User: The target is 4-carboxymuconolactone decarboxylase from Pseudomonadota.

Target sequence: MSDKVNPVDQAIADALRVYDVVPQFSRLRQDVLMGDVWQQPELSPRVRSMVTCTVLAVLGKIEDLGAHLRKAEENGVTVEELRGMIVQIAFYAGWPTGLGFARAALPFLEKDAAQN

Starting minibinder: NLFSEFLEAASKSIEAGREAYKEARKFLKKRAERTGDTYIIELVDKFKERIDKVKTKEEIKEAAEDFLLSMAALLI

Computed backbone of the complex, before any changes:
């Protein structure tokens, strides 16, 4: 349990340190990213999460991807949609990229398979 | 750090997890009030309600993991 240190805890702590010393970066995240971009009606939060997860996968930001897959689930992205995204990403961004996305999504995909 | 401490405490017991969360929430709320970050405030209050209702060791552990992922999604 304690030996399963999740690198996301360090990423959160470091992000807070960055925001302390670069406060404009924090204000833009709060007011613009969260308060404006995520609030616009052109794309639902579900669709915005699908875009965000795809970008993170393509950039190889796998630790950030895990957090955003959790948010995507909360925003209504389905496991069937995740399966489709894996395949789409693999053919447009490369097989290893699609597999990296799939590995990050395994907790969601396997939980669904066990229930069905 | 406070996040790794919360994860560790939640793996030990409901009571330890709640105490560690109380300290993390206090730290985060004080900061968020100073910076005006209502998204952090909303998140920590949401998870306070969830953690107050936890009845099993598995539930507190899951809540801690979900909290860290939700915080990461706000900060990244």
């Amino acid at each position: 349990m304690s030996d399963k240190v999740n690198p996301v805890d360090q990423a959160i702590a470091d992000a807070l340190r960055v925001y302390d010393v670069v406060p404009q970066f924090s204000r833009l995240r709060q007011d613009v990213l969260m308060g404006d971009v995520w609030q616009q009606p052109e794309l639902s939060p579900r669709v915005r999460s699908m875009v965000t997860c795809t970008v993170l996968a393509v950039l190889g930001k796998i630790e950030d991807l895990g957090a955003h897959l959790r948010k995507a689930e909360e925003n209504g992205v389905t496991v069937e949609e995740l399966r489709g995204m894996i395949v789409q990403i693999a053919f447009y961004a490369g097989w290893p990229t699609g597999l990296g996305f799939a590995r990050a999504a395994l907790p969601f995909l396997e939980k669904d398979a066990a229930q069905n | 750090n406070l996040f790794s401490e919360f994860l560790e405490a939640a793996s030990k017991s409901i009571e330890a997890g709640r105490e560690a969360y109380k300290e993390a929430r206090k730290f985060l709320k004080k900061r968020a009030e100073r910076t005006g970050d209502t998204y952090i405030i909303e998140l920590v209050d949401k998870f306070k309600e969830r953690i107050d209702k936890v009845k099993t060791k598995e539930e507190i552990k899951e809540a801690a993991e979900d909290f860290l992922l939700s915080m990461a999604a706000l900060l990244i």

Reply: Every structure and outcome here is a prediction, with no binding measurements behind it.

User: The binder's R34, in helix 2, only grazes the target's D20. Would R34T be a step backward?

Reply: No, the prediction is more like standing still. T34 makes no steady target contact, and the binder's N1 loses a hydrogen bond to the target's Q10. Arginine probably contributes little here, so the starting design remains the baseline.

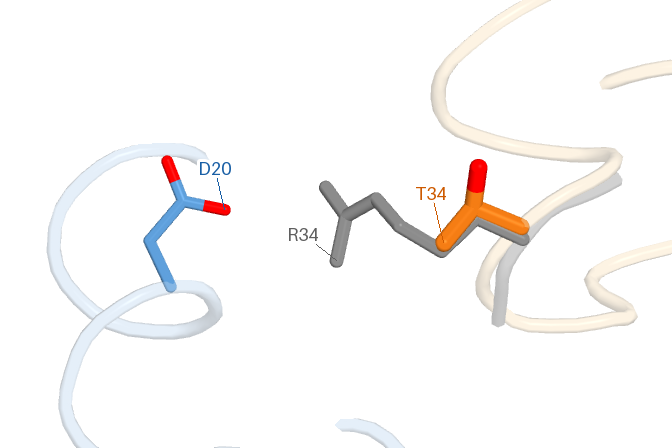
R34T beside the target's D20, with the old side chain gray, the new one orange and target residues blue. In every panel, a dashed line is a polar contact in that particular model; the description keeps to bonds found in a majority of the models.

User: The binder's L28 brushes the target's L16, its loop residue D37 forms a salt bridge with R29 and rests on Q30, and its terminal I76 lies against D64. Do L28F, D37S and I76D together tighten or loosen the modelled complex?

Reply: They loosen it greatly. The variant has no reliable pose, so its contacts are unknown. Removing the charge that pairs with the target's R29, or placing an acid near its D64, could hurt, but neither edit is isolated.

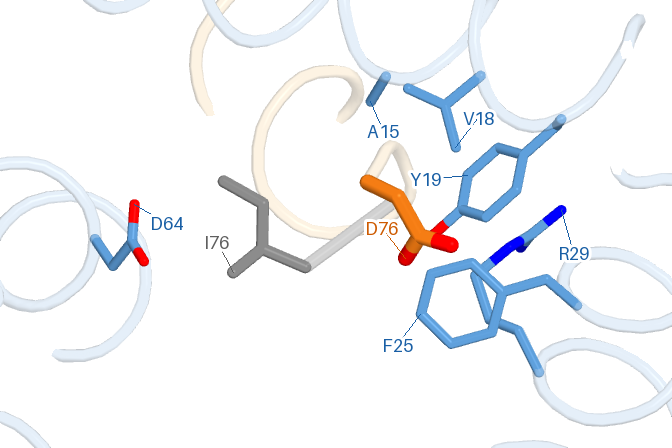
I76D, with the variant laid onto the earlier design's pose, near the target's Y19, R29 and D64.

User: Back at the binder's R34, which skims the target's D20, is R34K likely to make it stickier?

Reply: No, likely unchanged. K34 keeps the positive charge but finds no lasting partner. As with threonine, the position appears peripheral, and the baseline stays.

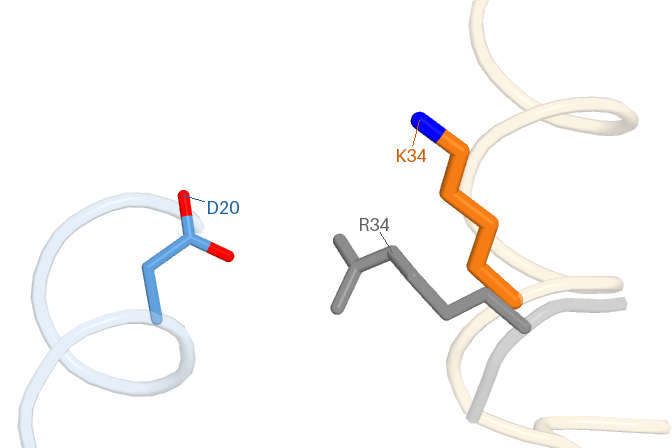
R34K near the target's D20.

User: In the binder's helix 4, A72 touches the target's I12, and the backbone of L74 hydrogen-bonds to its R29. Would ordering A72L with L74N give me a better binder?

Reply: Yes, a better one by prediction, and it becomes the baseline. L72 reaches the target's V8, A11, I12 and A67, while N74 keeps the backbone bond to R29 and adds one through its side chain. Leucine plausibly fills a hydrophobic space too big for alanine, and an amide suits a neighboring arginine, though the credit cannot be divided.

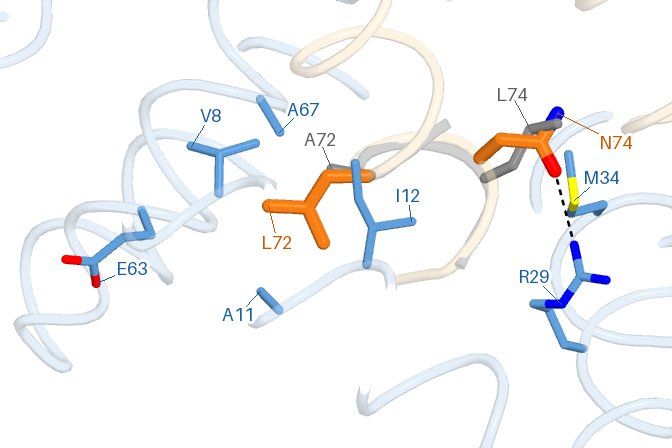
A72L and L74N among the target's V8, A11, I12, R29 and A67.

User: The binder's R31 sits on the target's L16, hydrogen-bonds to its backbone and forms a salt bridge with D20. Binder D37 engages the target's R29 and Q30, and binder L69 lies on V8, A67 and R70. Can R31Y, D37S and L69I be regarded as beneficial?

Reply: No, they are predicted to be strongly detrimental. Y31 keeps the L16 contacts but merely rests against D20, S37 only skims the target's S26 and Q30, and I69 touches what leucine did. The salt bridges to D20 and R29 disappear, as does the side-chain bond from the binder's N74 to R29. Weaker polar anchoring may explain the drop.

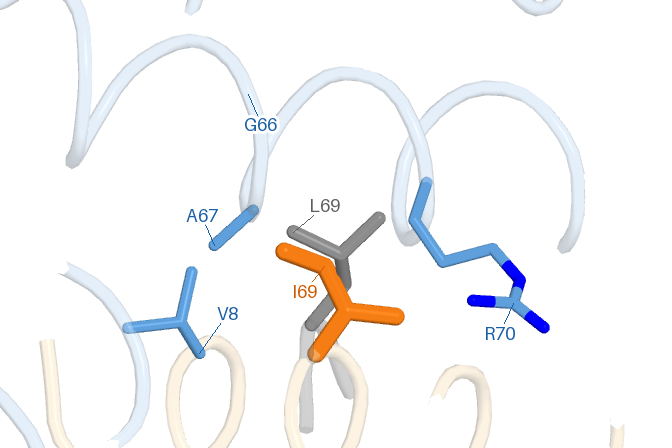
L69I beside the target's V8, G66, A67 and R70.

User: The binder's N1 grazes the target's D9, Q10 and A13, and its R31 holds L16 and D20. Its L75 nestles among the target's I12, A15, L16 and Y19. Would N1K, R31Y and L75F be a step backward?

Reply: Yes, predicted binding worsens. K1 makes a backbone hydrogen bond to the target's D9, Y31 keeps L16 but loses D20, and F75 adds R29 to leucine's contacts. Meanwhile the binder's F3 leaves L16, and its L68 leaves D9 and I12. The added bulk may displace neighbors, but no single edit can be blamed.

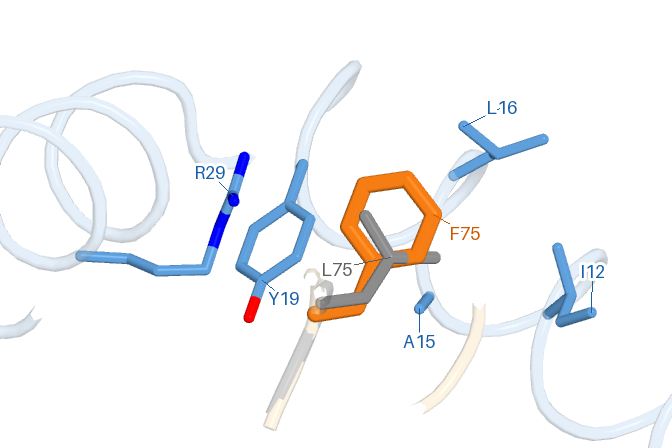
L75F among the target's I12, A15, L16, Y19 and R29.

User: In helix 4, the binder's L68 rests against the target's D9 and I12. Does L68F tighten or loosen the complex?

Reply: It loosens the modelled complex. F68 only brushes the target's V8 and I12, and the binder's F3 loses L16. The rigid ring seems to fit less well than leucine despite being hydrophobic too.

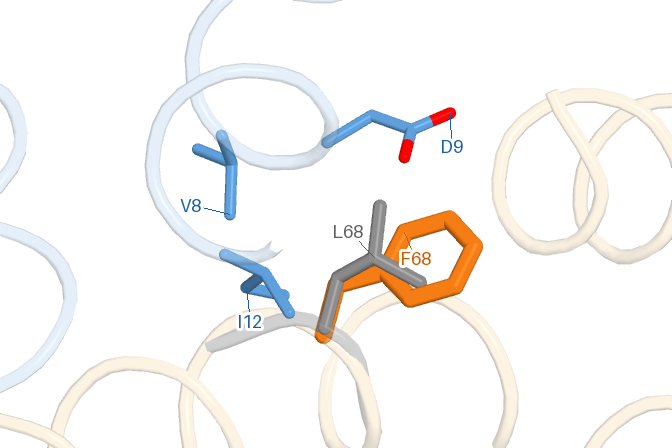
L68F near the target's V8, D9 and I12.

User: The binder's terminal I76 now lies against the target's D64 and H68. Is I76T likely to make it stickier?

Reply: Yes, likely stickier, and this variant becomes the baseline. T76 hydrogen-bonds to the target's H68, while the binder's L72 gains contact with E63 and its A73 with H68. A small hydroxyl-bearing side chain probably suits this polar patch better than a hydrocarbon.

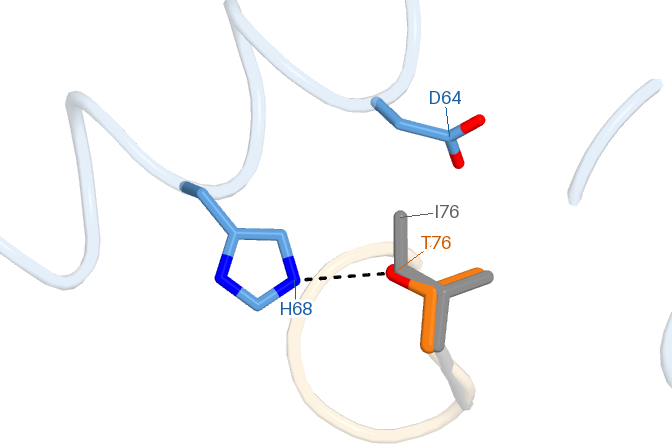
I76T beside the target's D64 and H68.

User: The binder's F3, in helix 1, covers the target's D9, I12, A13 and L16, and its L69 touches V8, A67 and R70. Would ordering F3Y with L69E give me a better binder?

Reply: No, a worse one is expected. Y3 retains only the target's D9 and I12. E69 hydrogen-bonds to the backbone of A67 and still touches R70, but loses V8 and forms no salt bridge. Both edits bring polarity to partly hydrophobic surfaces, so either could be responsible.

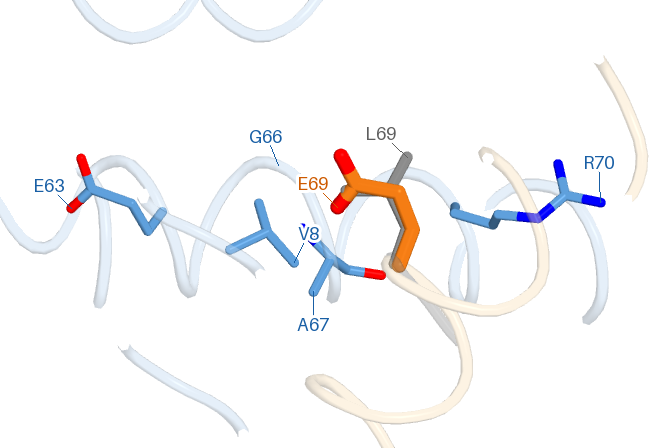
L69E near the target's V8, E63, A67 and R70.

User: The binder's S4 touches the target's D9, and its T35, in helix 2, is just within reach of Q30. Can S4T with T35K be regarded as beneficial?

Reply: No, the pair is predicted to be inconsequential, so the baseline stays. T4 hydrogen-bonds to the target's D9, and K35 gains a salt bridge with D20 and a backbone bond to Q30, while the binder's Y39 loses Q30. Exposed polar contacts compete with water, which may explain the lack of gain.

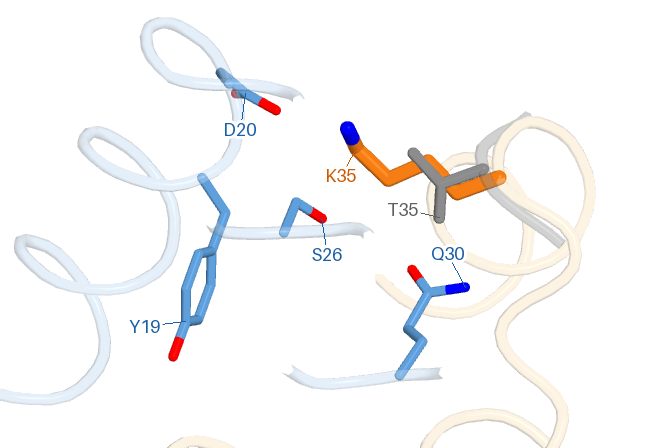
T35K near the target's Y19, D20, S26 and Q30.

User: The binder's R25 has no steady target contact, its R31 holds the target's L16 and D20, and its T35 grazes Q30. Would R25A, R31Y and T35K be a step backward?

Reply: Yes, predicted binding worsens sharply. A25 makes no steady contact either, Y31 lies on the target's L16 and D20, and K35 pairs with D20 and hydrogen-bonds to the backbone of Y19. However, the binder's F3 comes away from I12 and L16. That lost hydrophobic contact may matter, though its cause is unclear.

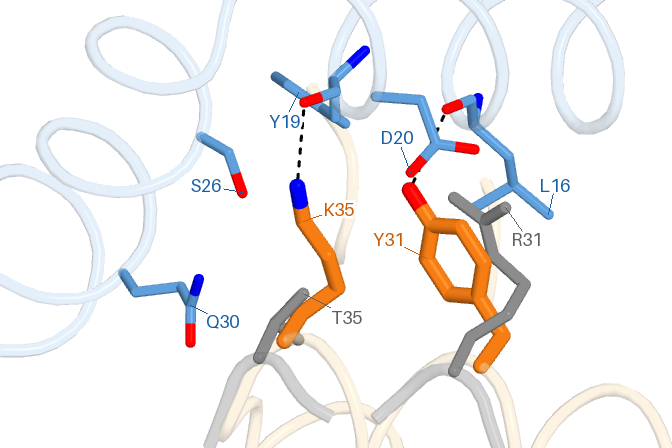
R31Y and T35K near the target's L16, Y19, D20 and Q30.

User: The binder's D37 pairs with the target's R29 and touches Q30, with a backbone hydrogen bond there too. Its S70 brushes the target's R70 and E74. Do D37E and S70A tighten or loosen the modelled complex?

Reply: They loosen it. E37 keeps the salt bridge but loses Q30, and A70 rests on the target's R70. The binder's Y39 trades M34 for a hydrogen bond to R29, while its N74 loses the side-chain bond to R29. The longer acid may disturb this network, although S70A could contribute.

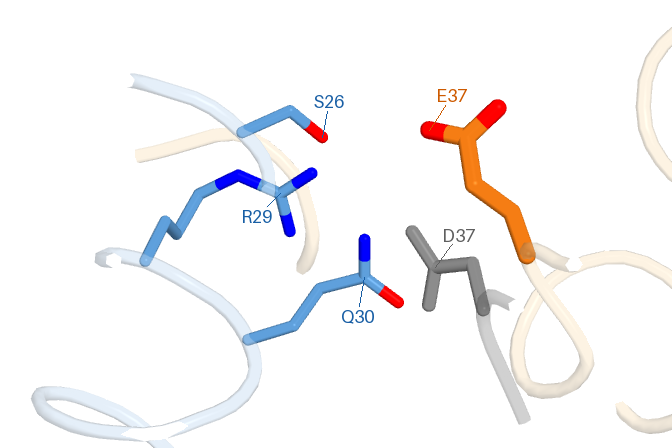
D37E beside the target's S26, R29 and Q30.

User: The binder's S4 touches the target's D9, its R31 holds L16 and D20, and its T35 skims Q30. Is combining S4T, R31Y and T35K likely to make it stickier?

Reply: Yes, likely stickier, and all three enter the baseline. T4 touches and hydrogen-bonds to the target's N6 and D9. Y31 keeps the L16 contacts, now joined by the binder's F27, and K35 takes over D20 and bonds to the backbone of Y19.

Since S4T with T35K is neutral, R31Y makes the difference in this setting, yet the other variants containing it fare worse. Perhaps tyrosine helps only when lysine covers D20 and threonine steadies helix 1.

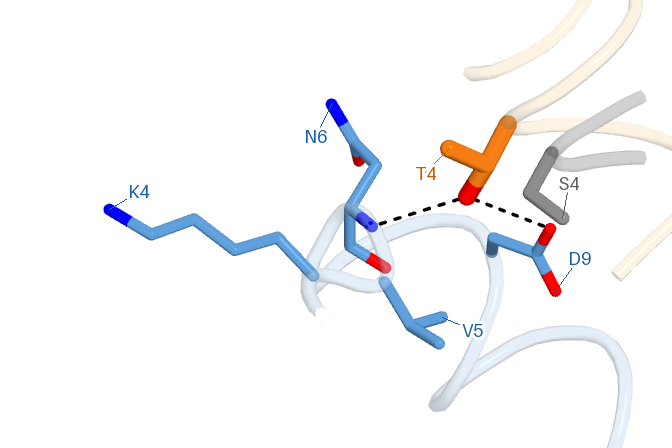
S4T beside the target's K4, V5, N6 and D9.

User: The binder's L7, in helix 1, now rests on the target's N6. Would ordering L7Q give me a better binder?

Reply: No, the prediction is a worse binder. Q7 hydrogen-bonds to N6, but the binder's T4 loses its hold on N6 and no longer packs against D9. The new bond seems a poor exchange for the arrangement leucine supports.

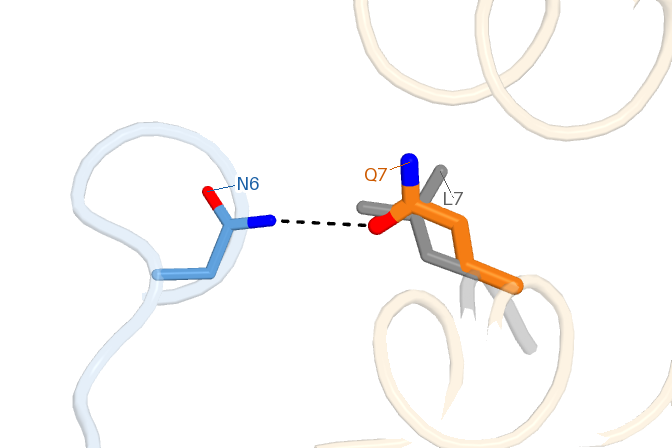
L7Q beside the target's N6.

User: The binder's D37 engages the target's R29 and Q30, its Y39 in helix 3 covers Q30 and M34, and its A73 sits against A67, H68 and K71. Can D37E, Y39V and A73L be regarded as beneficial?

Reply: No, they are computed to be severely detrimental, leaving no trustworthy pose to read contacts from. Valine might leave a gap, leucine might crowd alanine's site, and glutamate might overreach, but these possibilities cannot be separated.

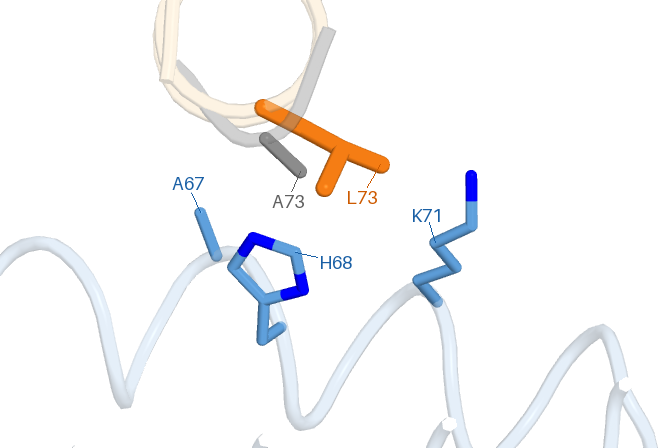
A73L near the target's A67, H68 and K71.

User: With the binder's Y39 lying across the target's Q30 and M34, would Y39M alone be a step backward?

Reply: Yes, modelled binding worsens. M39 keeps M34 but loses Q30, and farther away the binder's T4 releases the target's N6. A broad ring probably spans this surface better than a slender, flexible chain.

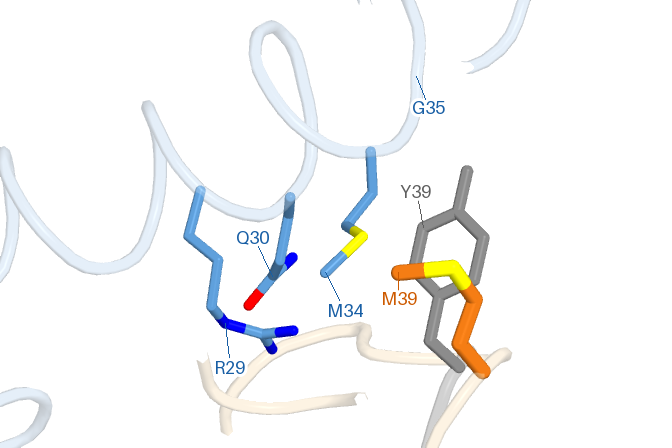
Y39M near the target's R29, Q30, M34 and G35.

User: In the current baseline, the binder's L68 rests on the target's V8. Does L68F tighten or loosen this complex?

Reply: It loosens the modelled complex greatly. F68 only skims the target's N6, V8 and I12, while the binder's T4 loses N6 and its F3 loses a backbone bond to D9. The ring again appears to fit poorly, perhaps nudging helix 1 aside.

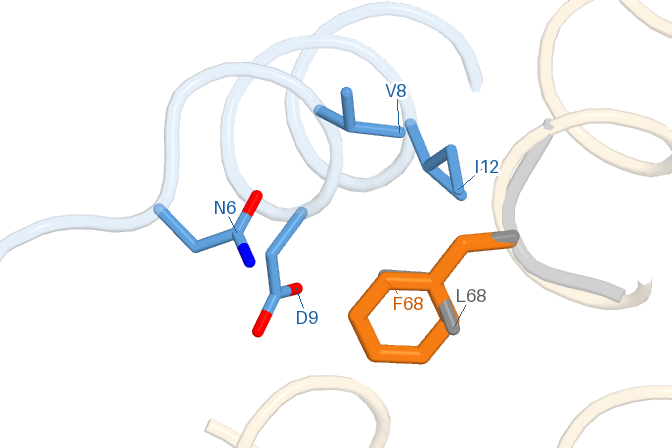
L68F near the target's N6, V8, D9 and I12.

User: Which design is best overall, and what does this target want?

Reply: The best carries S4T, R31Y, T35K, A72L, L74N and I76T. It has a confident modelled interface and is predicted to bind far better than the start.

Final sequence: NLFTEFLEAASKSIEAGREAYKEARKFLKKYAERKGDTYIIELVDKFKERIDKVKTKEEIKEAAEDFLLSMLANLT

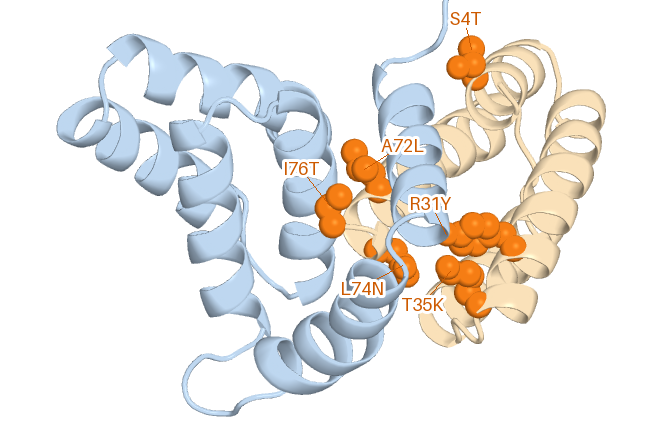
The whole final complex, with the target pale blue, the binder pale orange and side chains that differ from the start as orange spheres.

The predictions favor hydrophobic side chains over the target's V8, A11, I12, A15, L16 and A67, supplied by the binder's F3, L68, L69, M71, L72 and L75. They also favor leucine at binder position 7 against the target's N6, and tyrosine at 39 across its Q30 and M34.

Around that core, they favor well-placed polar partners: the binder's T4 for the target's N6 and D9, its D37 and N74 for R29, and its T76 for H68. Binder Y31 on the target's L16 helps only in company with T4 and K35, the latter pairing with D20. Binder position 34 appears tolerant.

The clearest edits to avoid are L68F, L7Q and Y39M, each predicted to weaken binding on its own. Replacing the binder's D37, adding polarity at 3 or 69, or adding bulk at 73 or 75 also looks risky, though that evidence comes only from combined edits.